Scientist: The target is a DUF4065 domain-containing protein from Candidatus Phytoplasma pruni, possibly just one domain: MSHHQNNSPYEQCVLDHLSQHDPGLIQSTFYLLKTAQEQNILDITNLKLQKLVYYSHIHHLVKTKQKEAIINSSIEAWPYGPVIPKLYFLFIGYQTQPIRIDFSQINFQIDVKPSLQTSIKYILKKYGSWSSVQLTDKSHTEDPWINAWRLNQRFEERIIPQNNIYEYYRQNKL

The starting antibody Fv is: VH: QVQLVQSGPEVKKPGTSMKISCKASGFIFRKYEIQWVRQARGQRLEWIGWIYPGYGVTNYAQKFQERVTITRDMSTSTAYMELSSLRSEDTAVYYCAAEPPRYGGLFYWGQGTLVTVSS VL: DIQMTQSPSSLSASVGDRVTITCRASQSVFYALNWYQQKPGRAPKLLIYAAGFLYSGVPSRFSGSGSGTDFTLTISSLQPEDFATYYCQQNVYFTATFGQGTKLEIK

In silico complex, binder last:
Amino acid sequence: MSHHQNNSPYEQCVLDHLSQHDPGLIQSTFYLLKTAQEQNILDITNLKLQKLVYYSHIHHLVKTKQKEAIINSSIEAWPYGPVIPKLYFLFIGYQTQPIRIDFSQINFQIDVKPSLQTSIKYILKKYGSWSSVQLTDKSHTEDPWINAWRLNQRFEERIIPQNNIYEYYRQNKL
Amino acid sequence: QVQLVQSGPEVKKPGTSMKISCKASGFIFRKYEIQWVRQARGQRLEWIGWIYPGYGVTNYAQKFQERVTITRDMSTSTAYMELSSLRSEDTAVYYCAAEPPRYGGLFYWGQGTLVTVSS
Amino acid sequence: DIQMTQSPSSLSASVGDRVTITCRASQSVFYALNWYQQKPGRAPKLLIYAAGFLYSGVPSRFSGSGSGTDFTLTISSLQPEDFATYYCQQNVYFTATFGQGTKLEIK
């Protein structure tokens, strides 16, 4: 398979759109990728990223008692666990390859609140060494994914409600 | 109603190229992956590649990587598959199919296009 | 690439029989496993998506089960119109890899 290059015109267009409409998602994602790269966690694929961003959002949501929502985009239940579709399609060009970002080439500053930095670092410490398979299997045992997966029998969206995430993980802390 | 209508059958000589169209209607074209699959007589289904029309992102099976190009025209809701350097073993029925990403599965199929490669 | 292996390659059965076809993936595909029916001269039709979800309009005698690497398609009471070739297919690794097919013949 060909190695994917960052900064394609396609990726930049999608990135610009998301930065405008969900800056919290983009900021948290790029901070996570930068921090992982600095820690030599070099196996972050699109699938693994979905889980790490999902769990980082959860940790922050629980820690702040829902006072600081950072991801406005829908989170859906897919056959391979929770997915943020807009984020999935941003990195679809990497396919199964680890995501590599040249941070000298991005056209925005990464500016993430200390509370979110703490949550991302916690998740990377605890789950950064897990495989995408382990993370996906974990998510399949947790009620927010299970309940959203069961409710829709058709090709309609299987949205995981933010409140269901908060209520489950405040009782079942990461 | 959902339809994927493919261009008609083709007879080609070895070493030439062919290009099949797949016109979509009845669903939001930019939201579905368009997959290309072929089947030689008596053989299994063989995946060629896909395109996500909204972003124009493609992926090809390794076997076809050097010979296939998948494109789309958003204004006509049409996907295209071009295969170059044709050989006799490329004789097959070629299908396009549409897959919603969140559910998986090829929900809608074109009628198929027979491509015959002979000298 | 991920390999999908079906078993058996062919079988014959009578109307009313219970039929089971298996599919094994070379690595985990989670729940991202689909089943198709194809009759001679026709495009394939989706039967089951996401391991166990019945596609709209498919008779309830068809069912799917499994996760990870091992999957099963079951026809609970075979009907004359069920003679066809059946394919499994994964869609989690940015490919649409198919099994080699199982040809079902009605006695």

How does it sit?

Colleague: All structures and binding effects here are model predictions, not experimental findings. Numbering is sequential along each chain. Binder residues carry HC (heavy chain) or LC (light chain), and unlabelled residues are the target's.

HC CDR2 lies against Tyr10, Phe89 and Ile92, while HC Arg102 in CDR3 forms salt bridges with Glu76 and Glu157. LC CDR1 covers Pro79, Tyr80 and His140, LC CDR2 meets Trp149, and LC CDR3 reaches Tyr88 and Gln95.

Scientist: What happens with LC p.Phe30Tyr, p.Tyr49Arg and p.Phe94Glu?

Colleague: The predicted effect is strongly negative. No reliable pose emerges, so the new contacts are unknown. LC Phe94 normally rests on Tyr88 and Ile92, where a charge plausibly fits poorly, but any of these edits could be responsible.

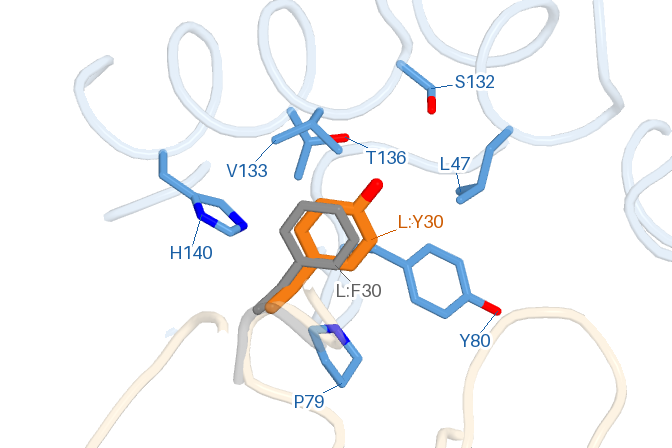
LC p.Phe30Tyr near Leu47, Tyr80 and His140, with the old side chain gray, the new orange and target residues blue. Here and below, any dashes link polar atoms that lie close in one sampled model; some don't hold up in repeat predictions, and the text doesn't count them.

Scientist: And HC p.Tyr55Met and p.Arg102Gly with LC p.Phe53Ile?

Colleague: Predicted binding is essentially unchanged. HC Met55 covers Tyr10, Val14 and Phe89 as the tyrosine does, and LC Ile53 retains only Trp149. HC Gly102 gives up the salt bridges, which suggests they are dispensable here. The start remains the incumbent.

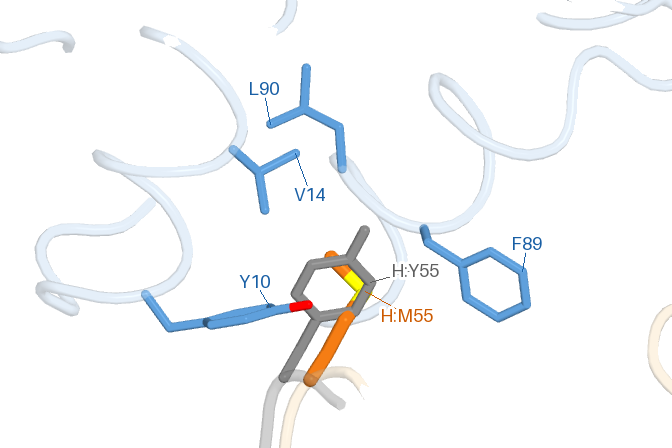
HC p.Tyr55Met beside Tyr10, Val14 and Phe89.

Scientist: What about HC p.Tyr55Ile and p.Asn59Asp with LC p.Asn91Gln?

Colleague: This variant is predicted to bind worse. Its pose is too uncertain to show whether HC Ile55 still covers Tyr10 or HC Asp59 keeps the asparagine's hydrogen bond to Gln95.

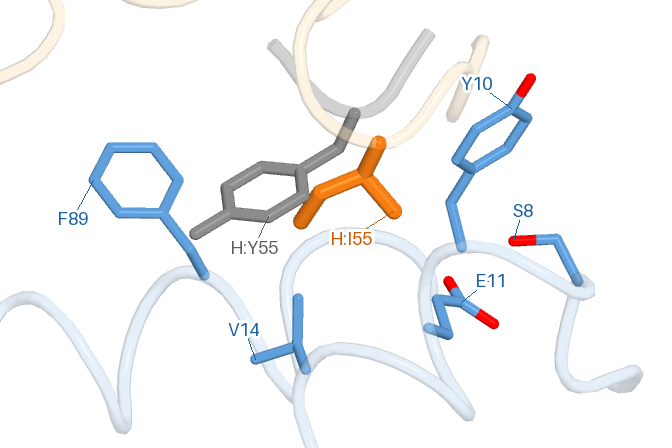
HC p.Tyr55Ile near Tyr10, Val14 and Phe89.

Scientist: How do HC p.Glu33Ile and p.Gly104Ser fare with LC p.Val92Ala?

Colleague: The predicted effect is strongly positive, making this the incumbent. HC Ser104 gains contact with Phe155, while LC Ala92 lets go of Tyr80. Neither residue at HC 33 touches the target steadily. Removing a charge near the interface may help, but the contacts hardly explain so large a gain.

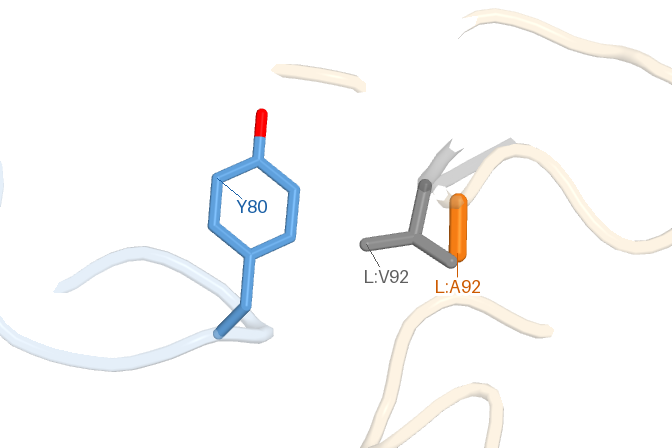
LC p.Val92Ala next to Tyr80.

Scientist: Suppose LC p.Ala92Val restores that valine, alongside LC p.Tyr49Val?

Colleague: It is predicted to bind better, and becomes the incumbent. At framework position LC 49, valine settles against Phe155, which tyrosine only grazes, so a compact hydrophobe may fit more snugly. LC Val92 merely brushes Tyr80. Elsewhere, HC Tyr55 gains a hydrogen bond to the Leu90 backbone.

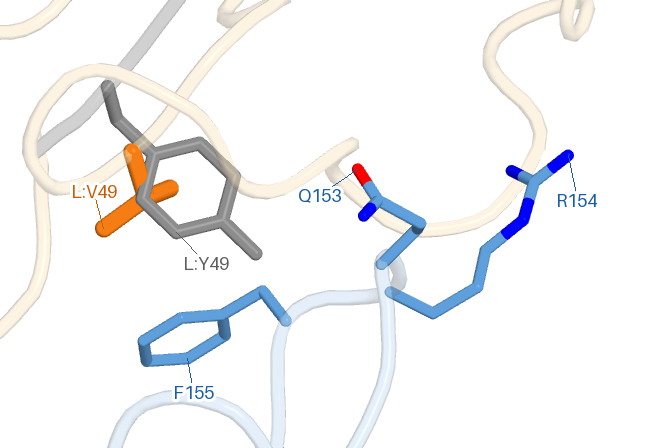
LC p.Tyr49Val beside Gln153, Arg154 and Phe155.

Scientist: What comes of HC p.Pro101Ile with LC p.Ala50Trp?

Colleague: The predicted effect is negative. HC Ile101 leans more on Phe89, and LC Trp50 reaches beyond Trp149 to Pro79 and Arg158. However, HC Tyr52 loses Ile92 and HC Tyr55 loses Glu11, so the added bulk may disturb the fit elsewhere.

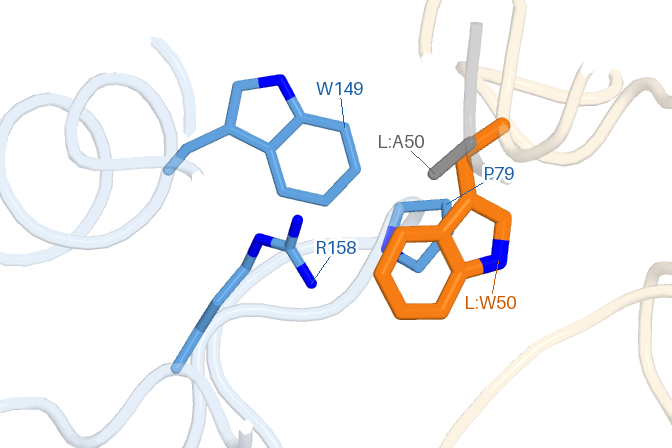
LC p.Ala50Trp among Pro79, Trp149 and Arg158.

Scientist: And HC p.Tyr55His with LC p.Leu54Asn and p.Tyr93Gln?

Colleague: That combination is predicted to bind worse. HC His55 keeps Tyr10 but leaves Glu11 and Ile92, and its backbone partner switches from Leu90 to Phe89. LC Gln93 picks up Tyr80. LC Asn54 loses the leucine's packing on Arg154 and its main-chain hydrogen bonds with Gln153 and Phe155, perhaps loosening that target loop.

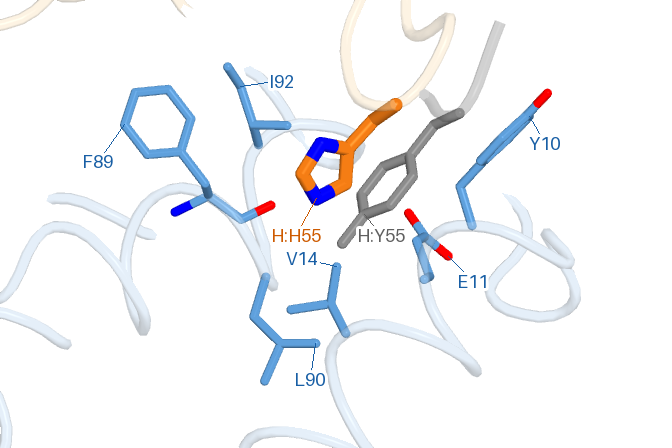
HC p.Tyr55His near Tyr10, Phe89, Leu90 and Ile92.

Scientist: What about HC p.Asn59Gly and p.Arg102Gly with LC p.Tyr31Arg?

Colleague: Their predicted effect is negative. The pose shifts, HC Gly59 leaves Gln95, and HC Gly102 leaves Phe155 and Glu157. LC Tyr31 lies against Pro79, His140, Trp145 and Trp149, whereas arginine keeps only Pro79. That cluster of rings probably prefers an aromatic partner.

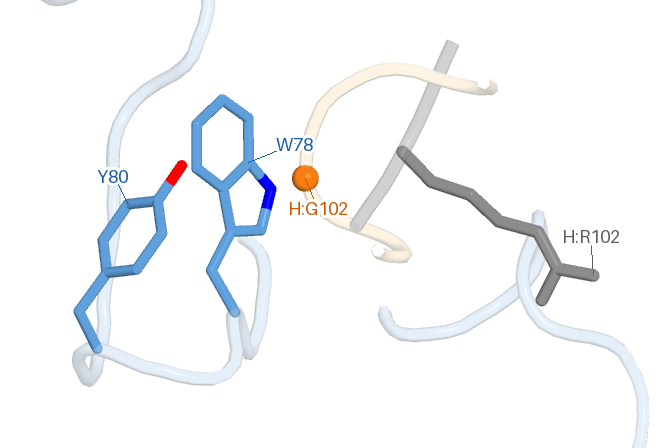
HC p.Arg102Gly near Trp78 and Tyr80, with the old binder laid onto the new pose.

Scientist: How about HC p.Gly54Arg and p.Pro101Ile with LC p.Phe30Gly?

Colleague: This one is predicted to bind much worse. HC Arg54 finds no steady partner, HC Ile101 again meets Phe89, and the binder shifts. Removing the LC Phe30 ring abandons Tyr80, Val133, Thr136 and His140, a likely cost, though not an isolated one.

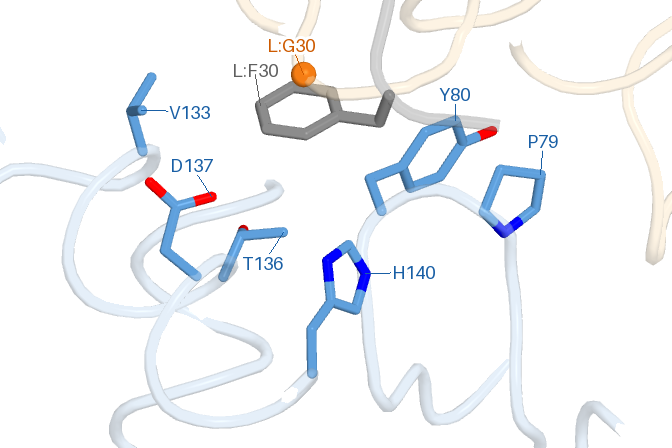
LC p.Phe30Gly facing Tyr80, Val133, Thr136 and His140.

Scientist: And HC p.Tyr103Asp with LC p.Tyr31Lys?

Colleague: The predicted effect is negative. HC Asp103 keeps Trp78 and Pro79 and forms a salt bridge with Arg158, but loses Tyr80. LC Lys31 loses His140. The new charge pair apparently cannot repay the lost aromatic packing.

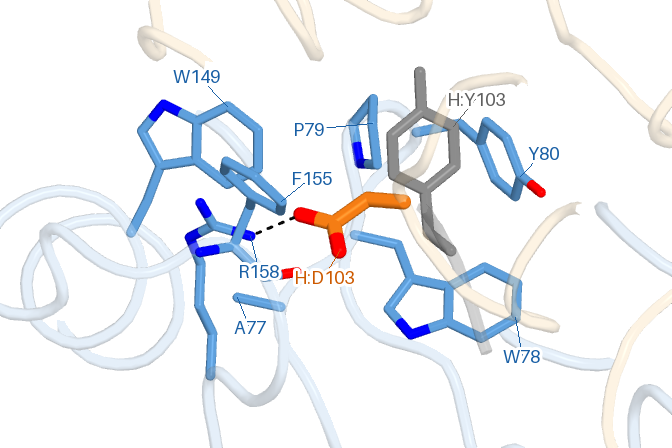
HC p.Tyr103Asp near Trp78, Pro79, Tyr80 and Arg158.

Scientist: What do LC p.Tyr31Trp and p.Leu54Asp do?

Colleague: Together, their predicted effect is strongly negative. LC Trp31 keeps the tyrosine's partners, but LC Asp54, like the earlier asparagine, loses the main-chain pairing with Gln153 and Phe155. That casts suspicion on LC 54 without clearing the larger ring.

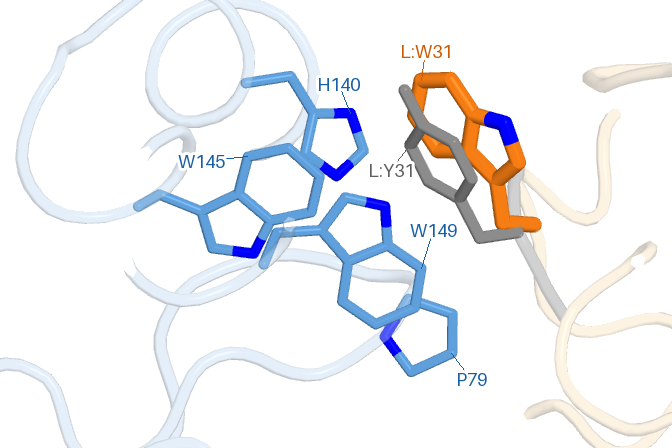
LC p.Tyr31Trp against Pro79, His140, Trp145 and Trp149.

Scientist: What about HC p.Tyr52Gln and p.Thr58Ser with LC p.Ala50Glu?

Colleague: The variant is predicted to bind worse. LC Glu50 adds Pro79 and a salt bridge to Arg158. Meanwhile, HC Gln52 keeps Phe89 but loses Ile92, and HC 58 loses its backbone hydrogen bond to Gln95. Those losses may outweigh the ion pair.

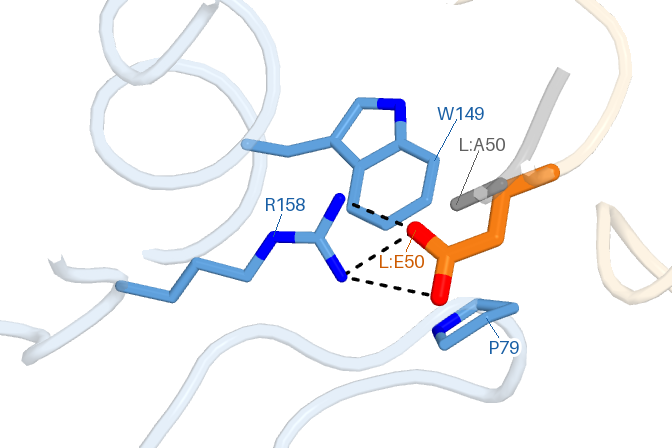
LC p.Ala50Glu beside Pro79, Trp149 and Arg158.

Scientist: And HC p.Asn59Ser with LC p.Phe53His and p.Tyr55Gln?

Colleague: The predicted effect is positive, and this becomes the incumbent. HC Ser59 turns simple contact with Gln95 into a hydrogen bond. LC His53 still lies against Trp149, Phe155 and Arg158, but also bonds to the Trp149 backbone, which phenylalanine's ring cannot. LC Gln55 bonds through its backbone to Arg154, which the tyrosine only skims. Each could contribute.

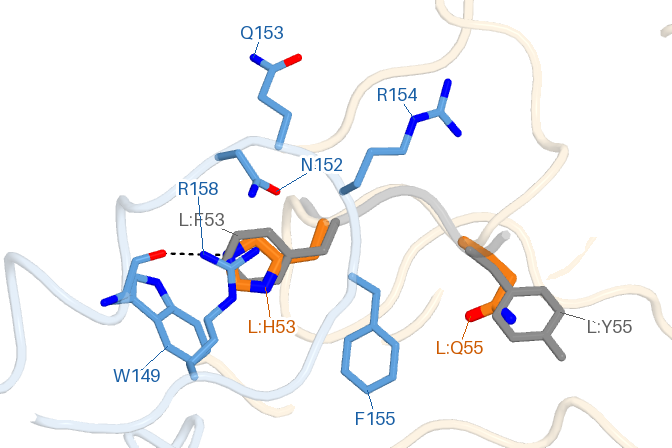
LC p.Phe53His and p.Tyr55Gln near Trp149, Arg154, Phe155 and Arg158.

Scientist: How do HC p.Tyr103Gly and p.Ser104Thr fare with LC p.Tyr31Phe?

Colleague: They are predicted to bind worse than the incumbent. HC Gly103 scarcely reaches Trp78, Pro79 and Tyr80, and HC Thr104 leaves Phe155. LC Phe31 gains a main-chain bond with Pro79 but drops Trp149. Thinner packing is the likely explanation.

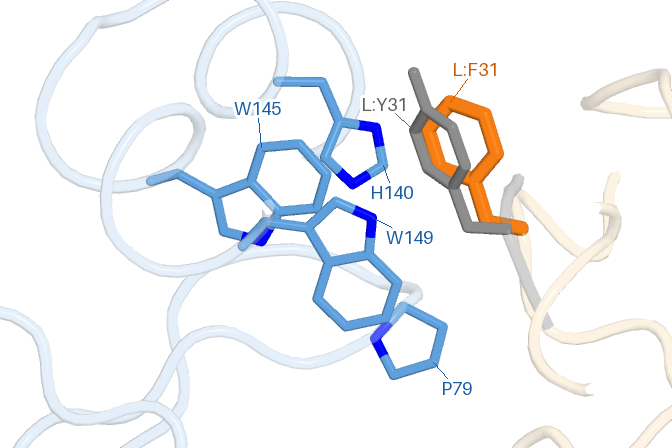
LC p.Tyr31Phe among Pro79, His140, Trp145 and Trp149.

Scientist: What about HC p.Pro101Asn with LC p.His53Tyr?

Colleague: Here the predicted effect is strongly negative. With no dependable pose, the cause is unclear. Proline's rigidity may hold HC CDR3 against Phe89, and tyrosine may not reproduce the histidine's bond to Trp149.

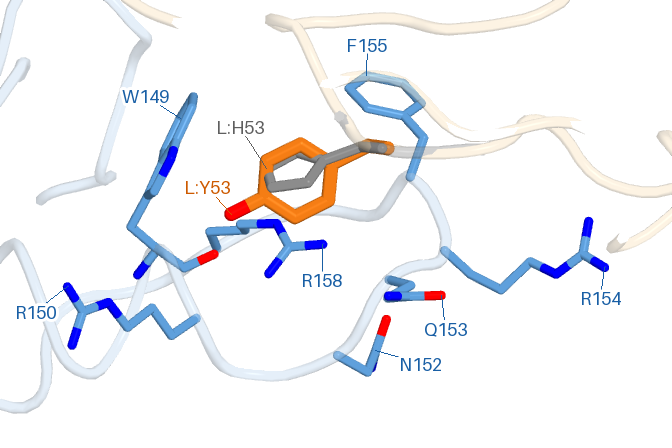
LC p.His53Tyr near Trp149, Phe155 and Arg158, with the variant laid onto the earlier design's pose.

Scientist: And HC p.Tyr55Gln and p.Glu99His with LC p.His53Arg?

Colleague: That variant is predicted to bind far worse. The pose moves, and HC Gln55 retains only Tyr10, losing the backbone bonds to Phe89 and Leu90. HC 99 makes no steady contact either way. LC Arg53 keeps Trp149 and bonds to Asn152, but sits close to Arg158, where like charges probably repel.

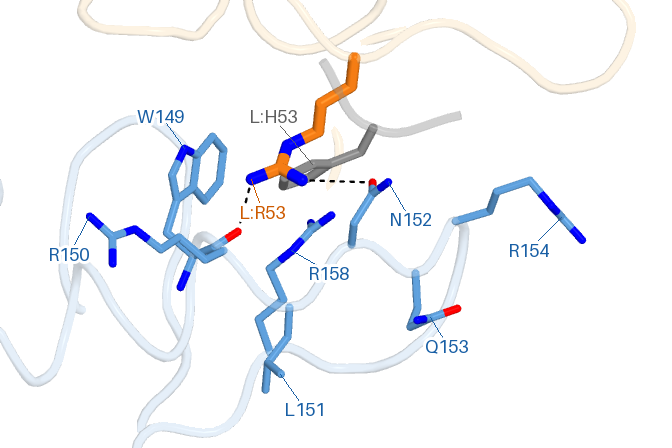
LC p.His53Arg near Trp149, Asn152 and Arg158.

Scientist: Which design is best overall?

Colleague: The incumbent, with HC p.Glu33Ile, p.Asn59Ser and p.Gly104Ser, and LC p.Tyr49Val, p.Phe53His and p.Tyr55Gln. It is predicted to bind far better than the start, with a confidently modelled interface in which HC Ile33 now touches Phe89. Its sequence is: VH: QVQLVQSGPEVKKPGTSMKISCKASGFIFRKYIIQWVRQARGQRLEWIGWIYPGYGVTSYAQKFQERVTITRDMSTSTAYMELSSLRSEDTAVYYCAAEPPRYSGLFYWGQGTLVTVSS VL: DIQMTQSPSSLSASVGDRVTITCRASQSVFYALNWYQQKPGRAPKLLIVAAGHLQSGVPSRFSGSGSGTDFTLTISSLQPEDFATYYCQQNVYFTATFGQGTKLEIK

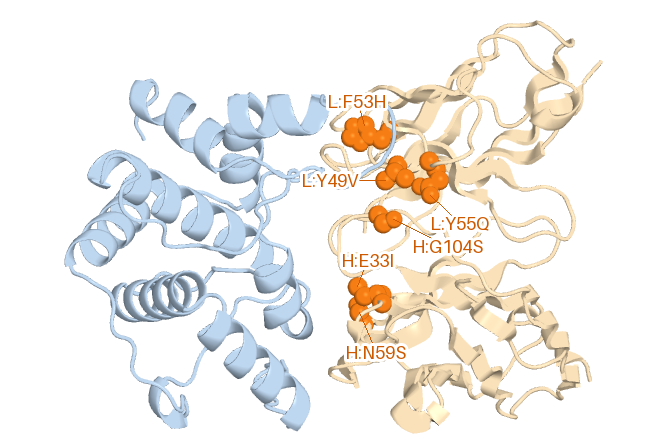
The whole final complex, with the target pale blue, the binder pale orange and side chains differing from the start as orange spheres.

Scientist: So what does this target want?

Colleague: The edits come in groups, so single-position advice is inference. The predictions favor aromatic rings at LC 30, LC 31 and HC 103 around Pro79 and Tyr80, and at HC 52, HC 55 and LC 94 around Phe89 and Ile92, though methionine at HC 55 is tolerated in one variant. Phe155 suits compact neighbors such as LC Val49 and HC Ser104. Hydrogen bonds from HC Ser59 to Gln95, and from LC His53, LC Leu54 and LC Gln55 to the stretch from Trp149 to Phe155, complete the interface.

The predictions disfavor swapping those rings for charges or glycine, putting asparagine or aspartate at LC 54, enlarging LC Ala50, replacing HC Pro101, and placing a positive charge beside Arg158.